# Reading a nanobody interface on an archaeal Sm domain, one mutation at a time

The residue to look at first on this target is a tryptophan, the only one in its sequence. It sits in a strand within the binding site, with valines and a leucine nearby and two acidic residues just past the strand's end. A broad, greasy, aromatic surface beside negative charge asks a binder for two different kinds of chemistry.

The target is an Sm domain-containing protein from unclassified Theionarchaea, and the binder is a nanobody. Every structure and every binding effect discussed here comes from computation, not from an experiment.

Target sequence: MSRLTIAKLQEYTEHHISVLVEGGEVFTGKLKEFDDNVLVLDDIVDSRGNKGKELLVSFSNVLWVVLED

Starting binder sequence: QVQLVESGGGLVQAGGSLRLSCAASGSISSINIMGWYRQAPGKERELVAAIQTKSGSAYYADSVKGRFTISRDNAKNTVYLQMNSLKPEDTAVYYCAALSHRERWFYWGQGTQVTVSS

A model of the two together, with the target as the first chain:
């Protein structure tokens, strides 16, 4: 993971973001932490309105990330 | 509260084109993503295309890449789906959706029917 990508993700820590994963689901949640291999989100909501506490997702399964306020 | 109103659906022959529109109103400043889902009878709803409202960056499902284009008119708060080279497999109800990170909520339109005849 590049230094530019790391810096951008660090800027959005504790912000709500969205991830589209393989299989077609979109999750919105708060970016809690990440490393070279995974993102950790909490306060998760999916497109059907189902709520969850925490989502660990491998970058290899992420198709699209939206980093906005 | 966000309201989404779709238009542009209809009956078209295979190989033809349609342009769907989705006008957003209400508390739209919080919307981060707008997009289109579709649902054919007996199937699960699937994401077709999505666009980030600020950057304009777009995502397309593999089944529509090269044929469909999503775009946004910022002045009108309207998202379009240009659908070219339509196939009978594209027949579905198309739903506009919007996602707010701040509200942690997905907003949905009423849907518009697209029917592609062979």
């Amino acid at each position: 993971m590049s230094r530019l990508t790391i810096a951008k993700l660090q800027e959005y820590t504790e912000h709500h973001i969205s991830v589209l994963v393989e299989g077609g689901e979109v999750f919105t949640g708060k970016l809690k932490e990440f490393d070279d291999n995974v993102l950790v989100l909490d306060d998760i909501v999916d497109s059907r309105g189902n709520k969850g506490k925490e989502l660990l997702v491998s970058f290899s399964n992420v198709l699209w990330v939206v980093l906005e306020d | 509260q966000v309201q989404l109103v779709e238009s542009g659906g209809g009956l078209v022959q295979a190989g033809g084109s349609l342009r769907l529109s989705c006008a957003a109103s209400g508390s739209i400043s919080s919307i981060n993503i707008m997009g289109w889902y579709r649902q054919a009878p007996g199937k699960e709803r699937e994401l077709v295309a999505a666009i980030q409202t600020k950057s304009g960056s777009a995502y397309y499902a593999d089944s529509v890449k090269g044929r469909f284009t999503i775009s946004r008119d910022n002045a009108k708060n309207t998202v379009y789906l240009q659908m070219n080279s339509l196939k009978p497999e594209d027949t579905a109800v198309y739903y506009c959706a919007a996602l707010s990170h701040r509200e942690r909520w997905f907003y949905w339109g009423q849907g518009t029917q697209v029917t592609v005849s062979s």

Numbering simply runs along each chain, so it won't match the usual antibody schemes.

The tryptophan is W64 of the target, and the acidic pair is E68 and D69. In the starting model, the binder's I33 (CDR1), A50, Q52 and Y59 (all CDR2) pack against W64. N32 (CDR1) hydrogen-bonds to E68. CDR3 covers the other side of the site: L99 on T28, H101 along H16, I17, S18 and V66, R104 by H16 and D43, and F106 on V26, D46 and S47.

Each candidate below is compared with the template, meaning the best design up to that point.

## 1. F106Y

The modeled complex suggests that F106Y, versus the template, loosens binding to the target. The template keeps its phenylalanine.

F106 sits late in CDR3, where its ring packs on the target's V26, D46 and S47. Tyrosine keeps the ring and adds a hydroxyl, so this is a small, polar change. The model doesn't place Y106 reliably, so there are no new contacts to read, and the predicted loss goes unexplained.

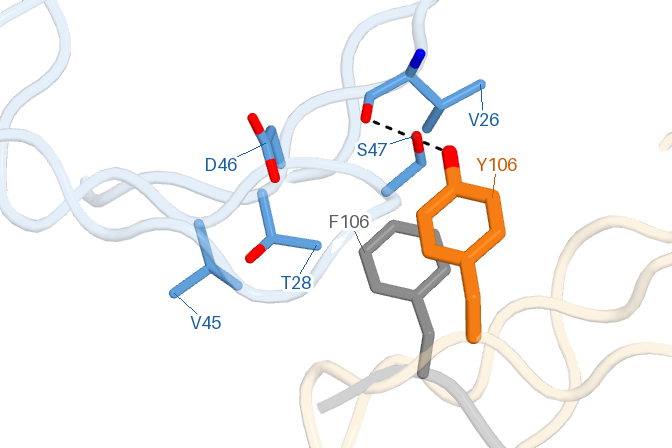
F106Y in close-up, with the old side chain in gray, the new one in orange and the target's V26, T28, V45, D46 and S47 in blue. Dashes in these pictures mark polar contacts in a single prediction; a bond that most other predictions lack is treated as absent in the text.

## 2. I33Y

I33Y likely makes the binder, relative to the template, a looser binder. I33 stays.

This CDR1 isoleucine packs on W64 and V66 of the target, a greasy side chain on a greasy patch. Y33 still packs on W64, but it trades V66 for V26. A plausible reason for the predicted loss is size: tyrosine is much bulkier than isoleucine and carries a polar hydroxyl into a mostly hydrophobic spot.

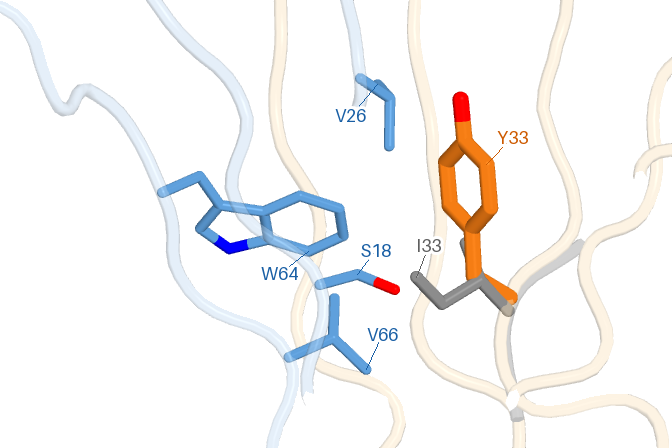
I33Y in close-up, with the target's S18, V26, W64 and V66.

## 3. L99G

In the L99G variant, the binder's predicted hold on the target is much weaker. The template is unchanged.

L99 is in CDR3 and packs on the target's T28. Glycine has no side chain to put there, and the model gives no trustworthy position for the new residue. The likely reason for the large predicted drop is the missing hydrophobic side chain.

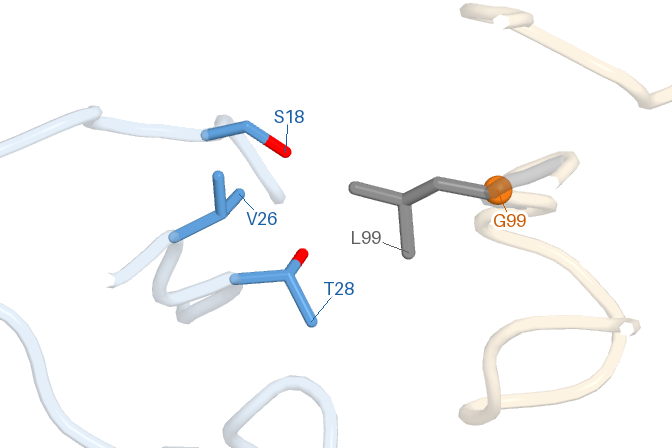
L99G in close-up, laid onto the earlier design's pose, with the target's S18, V26 and T28.

## 4. S57N

The modeled complex suggests that S57N, versus the template, does not noticeably change binding to the target. The mutation isn't carried forward.

S57 is in CDR2 at the edge of the interface, with only light contact to W64. N57 makes the same light contact. Elsewhere, the side chain of the binder's N32 picks up a hydrogen bond to the backbone of D69, but the predicted binding doesn't move with it. A position that contributes so little contact probably has little to lose when one small polar residue replaces another.

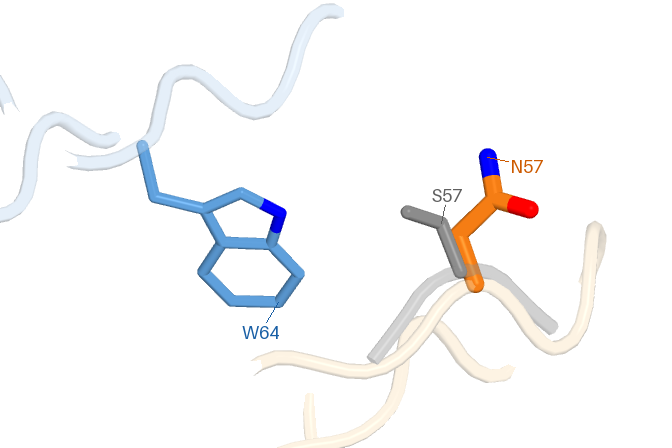
S57N in close-up, with the target's W64.

## 5. N32D

N32D likely makes the binder, relative to the template, a looser binder. N32 stays.

N32, in CDR1, packs on the target's E68 and hydrogen-bonds to it. Aspartate is almost the same size as asparagine but carries a negative charge, and E68 and D69 are both negative. Repulsion between like charges is the likely reason for the predicted loss, though D32 has no dependable pose to confirm it.

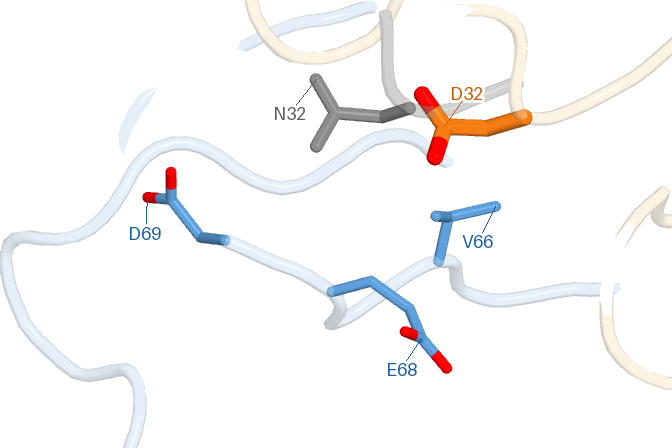
N32D in close-up, with the target's V66, E68 and D69.

## 6. S57Y

In the S57Y variant, the binder's predicted hold on the target is about the same. The template keeps S57.

Here the CDR2 edge position receives a large aromatic residue, and the contacts do respond: Y57 packs on W64, where S57 only grazed it. The binder's L47, a framework residue, also gains packing on G24. None of this shows up as tighter predicted binding. The contacts don't say why, but it's a useful reminder that an added contact is not automatically an added benefit.

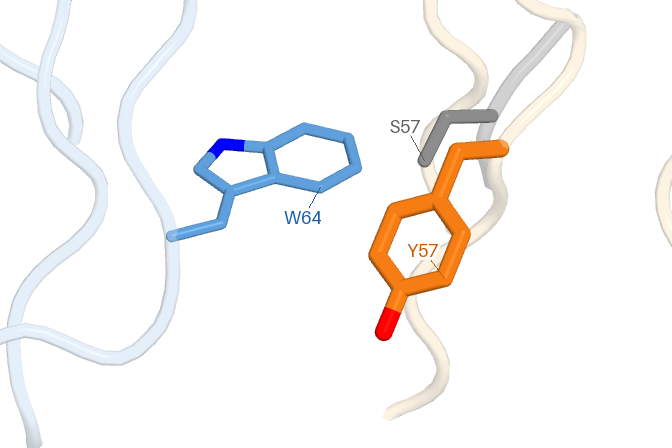
S57Y in close-up, with the target's W64.

## 7. L99I

The modeled complex suggests that L99I, versus the template, tightens binding to the target. I99 is carried forward.

Leucine and isoleucine have the same atoms arranged differently, so the CDR3 position stays hydrophobic. L99 packs on T28, while I99 makes lighter contact spread over S18, V26 and T28. N32 also loses its hydrogen bond to E68 and its packing there. On paper that looks like a poorer interface, so the listed contacts don't explain the predicted gain.

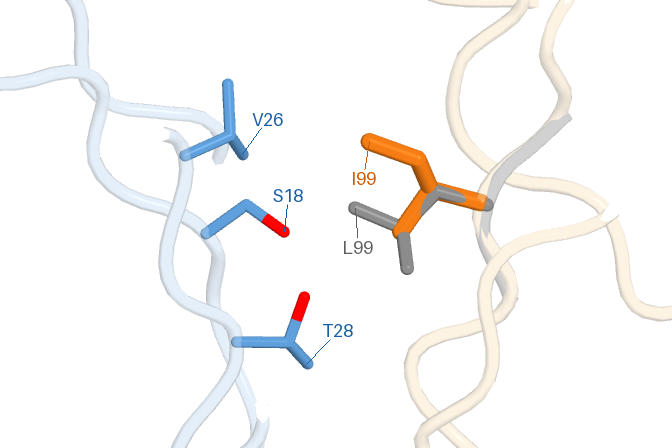
L99I in close-up, with the target's S18, V26 and T28.

## 8. H101V

H101V likely makes the binder, relative to the template, a much tighter binder. V101 joins I99 in the template.

H101 is in the middle of CDR3. Its side chain hydrogen-bonds to S18 and to the backbone of H16, S18 and E68, and it packs on H16, I17, S18 and V66. V101 gives up those side-chain hydrogen bonds. It keeps all the packing, adds E68, and its own backbone hydrogen-bonds to H16.

Around it, N32 gains a hydrogen bond to D69, Y37 packs on S47, and L47 moves from L20 to G24, while K54 loses its packing on E68. The likely reason for the large predicted gain is that a compact hydrophobic side chain suits I17 and V66 better than a polar imidazole does.

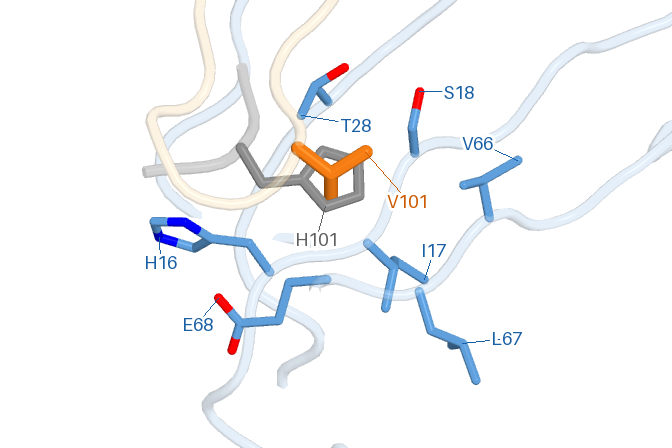
H101V in close-up, with the target's H16, I17, S18, T28, V66, L67 and E68.

## 9. I33W + Y59L + V101L + F106Y

In the I33W + Y59L + V101L + F106Y variant, the binder's predicted hold on the target is much weaker. None of the four is kept.

These mutations touch CDR1, CDR2 and CDR3 at once. In the template, I33 packs on W64 and V66, Y59 on L20, L63 and W64, V101 on the stretch from H16 to S18 plus V66 and E68, and F106 on V26, V45, D46 and S47. In this candidate, none of the four new side chains has a reliable pose. Changing the size or polarity of so many packed residues together plausibly disturbs the fit, but nothing here separates one mutation's share from another's.

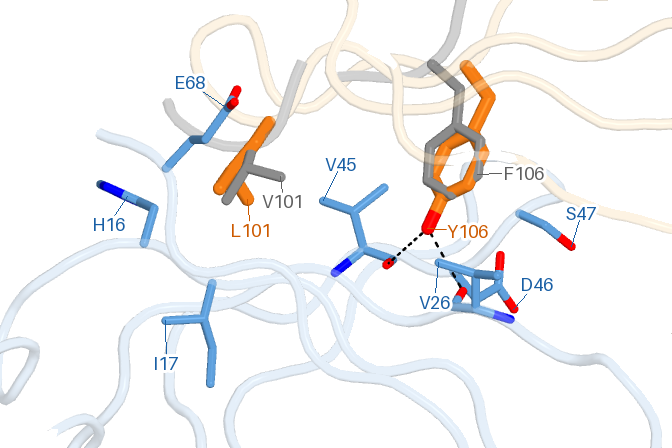
V101L and F106Y in close-up, with the target's H16, I17, V26, V45, D46, S47 and E68.

## 10. S57T + A58T + I99V + V101I

The modeled complex suggests that S57T + A58T + I99V + V101I, versus the template, loosens binding to the target. All four are dropped.

The changes are modest: two CDR2 edge residues become threonine, and two CDR3 residues swap one branched hydrophobic for another. T57 now packs on W64, T58 still only grazes it, and V99 stays in light contact with S18, V26 and T28. I101 keeps V101's packing but loses the backbone hydrogen bond to H16.

Nearby, R104 gains a salt bridge with D43 but loses packing on T28. R102 gains packing on E68 but loses its backbone hydrogen bond to H16. F106 adds F27, and N32 loses D69. With contacts moving both ways, they don't settle the cause.

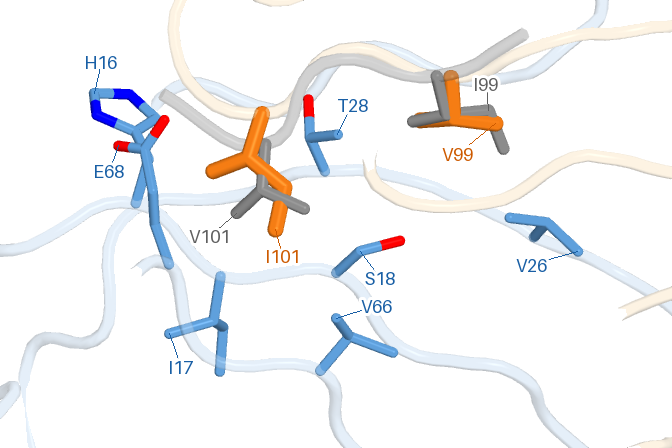
V101I and I99V in close-up, with the target's H16, I17, S18, V26, T28, V66 and E68.

## 11. A58P

A58P likely makes the binder, relative to the template, neither clearly tighter nor clearly looser. A58 stays.

This CDR2 residue sits beside S57 and has only slight contact with W64. Proline, although rigid, leaves that contact as slight as before. The simplest inference is that position 58 is too peripheral for this swap to matter.

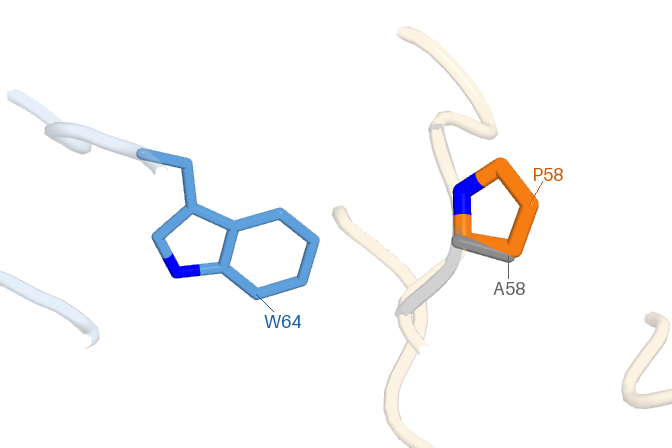
A58P in close-up, with the target's W64.

## 12. I51L + S57F + R104S + F106Y

In the I51L + S57F + R104S + F106Y variant, the binder's predicted hold on the target is weaker. The template stays as it was.

Two of the changes add contact. F57 packs on W64, and Y106 keeps F106's packing, adds T28, and hydrogen-bonds to T28 and to the backbone of V26 and V45. L51 grazes W64 just as I51 does.

The clear loss is in CDR3. R104 packs on H16, T28, G29, D43 and V45, and its side chain hydrogen-bonds to the backbone of D43. S104 has only light contact with H16, T28, G29 and V45. V101 also loses its backbone hydrogen bond to H16. Serine is far shorter than arginine, so R104S is a reasonable suspect, but the combination doesn't prove it.

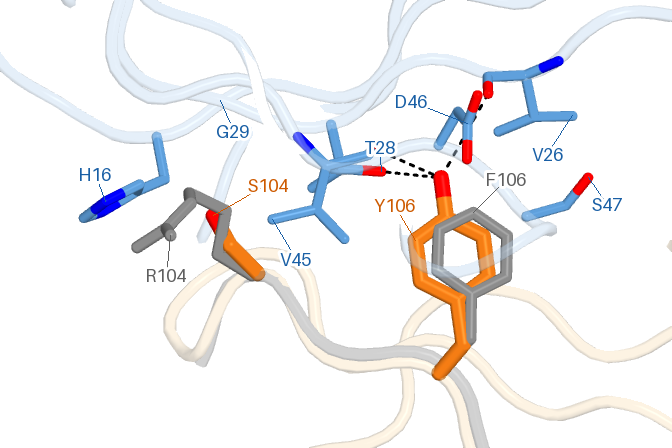
F106Y and R104S in close-up, with the target's H16, V26, T28, G29, V45, D46 and S47.

## 13. S57N

The modeled complex suggests that S57N, versus the template, leaves binding to the target about the same. S57 remains.

This is the mutation from section 4, now tested with I99 and V101 in place. Both S57 and N57 do no more than graze W64, and no other contact shifts. That fits the earlier inference that this CDR2 position carries little of the interface.

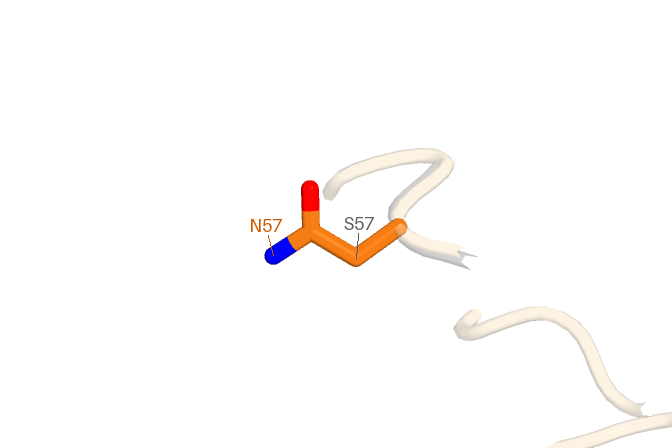
S57N in close-up, with no target residue close enough to be drawn.

## 14. K54R + S100D + W105I + F106Y

K54R + S100D + W105I + F106Y likely makes the binder, relative to the template, a tighter binder. All four mutations are carried forward.

In CDR2, K54 has no steady contact with the target, whereas R54 forms a salt bridge with D69. In CDR3, D100 and I105 give up the light contacts that S100 and W105 make with T28 and V45. Y106 keeps F106's packing, adds T28, and hydrogen-bonds to T28 and to the backbone of V26, T28 and V45. R102, itself unchanged, now packs on E68 and forms a salt bridge with it.

There are costs too: I33 loses W64, and V101 loses V66 and its backbone hydrogen bond to H16. Better charge pairing with E68 and D69 is a plausible contributor, but the four mutations arrive together and none can claim the gain.

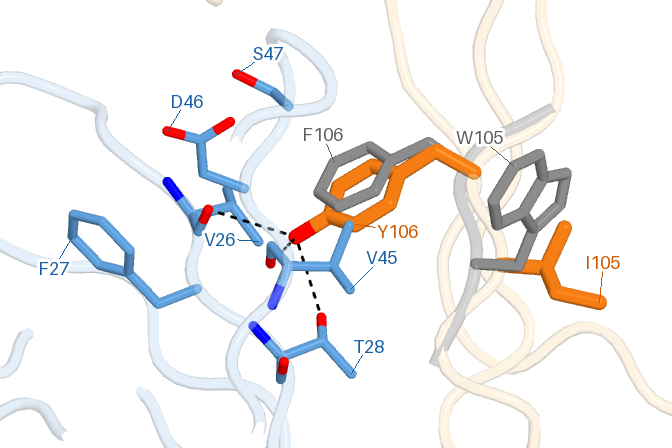
F106Y and W105I in close-up, with the target's V26, F27, T28, V45, D46 and S47.

## 15. I33Y

In the I33Y variant, the binder's predicted hold on the target is much weaker. I33 stays.

This repeats section 2 on the newer template. I33 packs on V66 alone, while Y33 packs on S18, W64 and V66, so local contact actually grows. L47 gains L20, and V101 gains T28 and a backbone hydrogen bond to H16. Against that, Y37 loses S47, R102 loses its packing on E68, and R104 loses G29. As before, the likely problem is tyrosine's bulk, which may be accommodated only at the expense of the neighbors.

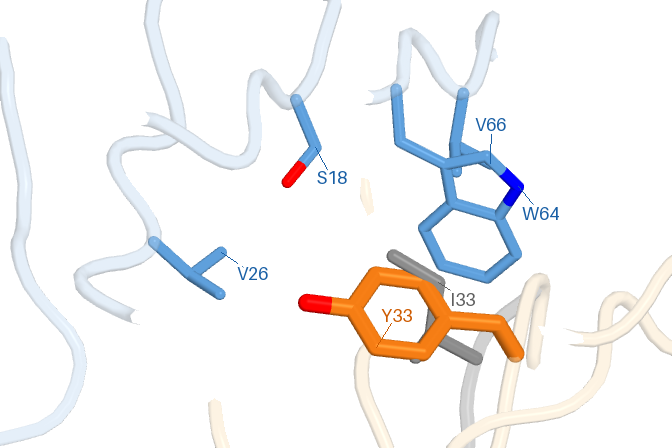
I33Y in close-up, with the target's S18, V26, W64 and V66.

## 16. A58K

The modeled complex suggests that A58K, versus the template, does not noticeably change binding to the target. A58 stays.

Lysine is long and positively charged, a far bigger change than proline at this CDR2 position. Even so, K58 only grazes W64, as A58 does, and forms no salt bridge. The charge apparently finds no partner here, which would explain the flat prediction.

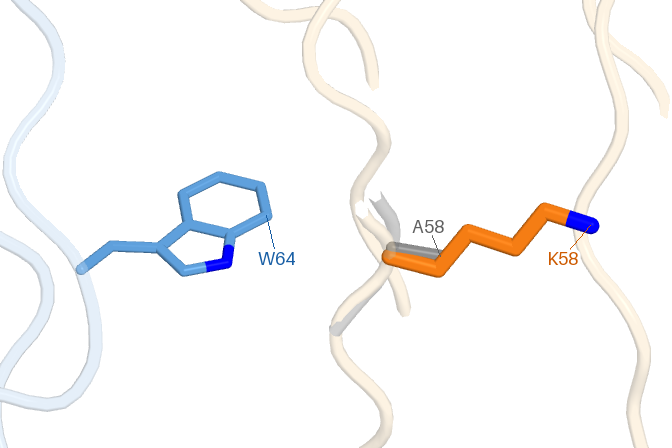
A58K in close-up, with the target's W64.

## 17. N32G + V101M + R104P + Y106F

N32G + V101M + R104P + Y106F likely makes the binder, relative to the template, a much looser binder. None is kept.

G32 loses N32's hydrogen bond to D69. P104 loses R104's hydrogen bond to the backbone of D43, along with packing on G29. F106 loses every hydrogen bond Y106 makes. M101 packs on I17, V66 and E68 but no longer on H16 or S18, though its backbone does bond to H16.

I33 gains W64 and L47 gains L20, while Y59 loses both L63 and W64, and R102 loses its backbone bond to H16. Losing several polar side-chain contacts at once is a reasonable explanation, but the blame can't be divided from this candidate alone.

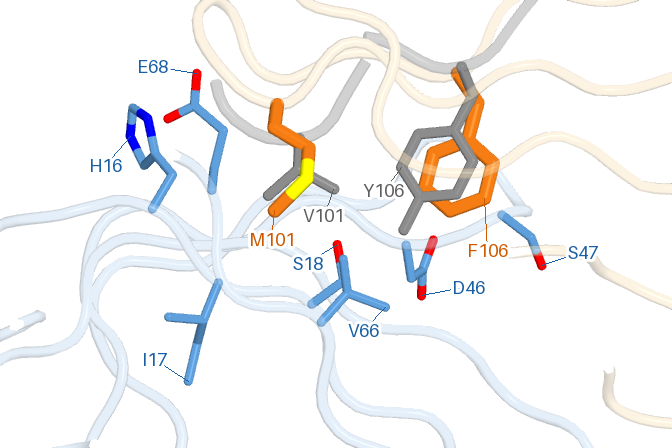
Y106F and V101M in close-up, with the target's H16, I17, S18, D46, S47, V66 and E68.

## 18. Y106F

In the Y106F variant, the binder's predicted hold on the target is about the same. Y106 stays in the template.

This isolates one mutation from the previous set. F106 loses the hydrogen bonds to T28 and to the backbone of V26, T28 and V45, as well as the packing on T28. It still packs on V26, V45, D46 and S47, and R104 gains packing on D43. The shared aromatic ring probably does most of the work here, with the hydroxyl adding little that the prediction can detect.

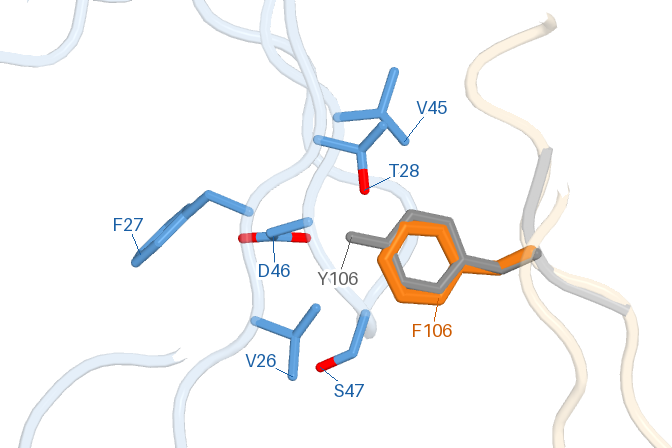
Y106F in close-up, with the target's V26, F27, T28, V45, D46 and S47.

## 19. N32D + I33V + I99V + R104H

The modeled complex suggests that N32D + I33V + I99V + R104H, versus the template, greatly loosens binding to the target. The template doesn't change.

D32 swaps N32's hydrogen bond to D69 for light contact with V66, L67 and D69. V33 packs on W64 and V66, and V99 grazes T28 only. H104 keeps R104's packing and bonds to T28, but loses the backbone of D43. R54 adds packing on D69, while Y37 loses S47, R102 loses its packing on E68, and Y106 loses its bond to the backbone of V26.

Placing a negative D32 near D69 and E68 is a likely contributor, in line with section 5, but the other three changes may matter as well.

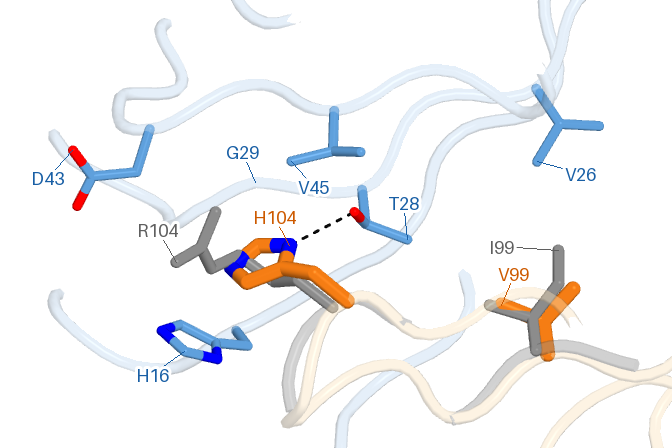
R104H and I99V in close-up, with the target's H16, V26, T28, G29, D43 and V45.

## The best design overall

The best design is the template set in section 14. It carries K54R, L99I, S100D, H101V, W105I and F106Y relative to the start, and its predicted binding is far better.

Final binder sequence: QVQLVESGGGLVQAGGSLRLSCAASGSISSINIMGWYRQAPGKERELVAAIQTRSGSAYYADSVKGRFTISRDNAKNTVYLQMNSLKPEDTAVYYCAAIDVRERIYYWGQGTQVTVSS

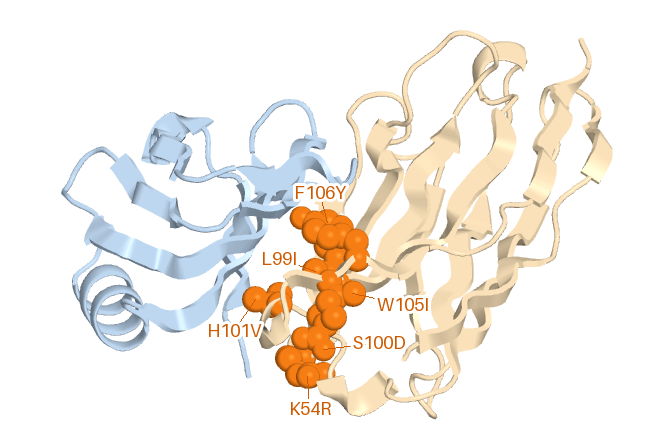
The whole final complex, with the target in pale blue, the binder in pale orange, and the side chains that differ from the start as orange spheres.

## What this target wants from a binder

The predictions favor a compact hydrophobic side chain at the heart of CDR3. At 101, valine clearly beats histidine against H16, I17 and S18, while isoleucine, leucine and methionine appear only in losing combinations. At 99, isoleucine beats leucine and glycine is very poor. Valine there is untested on its own.

Position 33 favors isoleucine near W64 and V66. Tyrosine loses on both templates, and tryptophan and valine appear only within losing sets. Position 106 favors an aromatic ring over V26, V45, D46 and S47. Whether it should be phenylalanine or tyrosine depends on the background: tyrosine hurts in the starting design, yet the two are equivalent in the final one.

Near E68 and D69, the predictions favor neutral or positive side chains. N32 is better than aspartate, and R54 and R102 form salt bridges there, though the benefit of K54R is never isolated. R104 looks worth keeping for its reach to H16 and D43: serine, proline and histidine all coincide with losses, but always alongside other mutations.

Positions 57 and 58 tolerate most single changes, so they are poor places to look for affinity. Above all, avoid adding negative charge beside the acidic pair, bulk at 33, or a bare glycine at 99.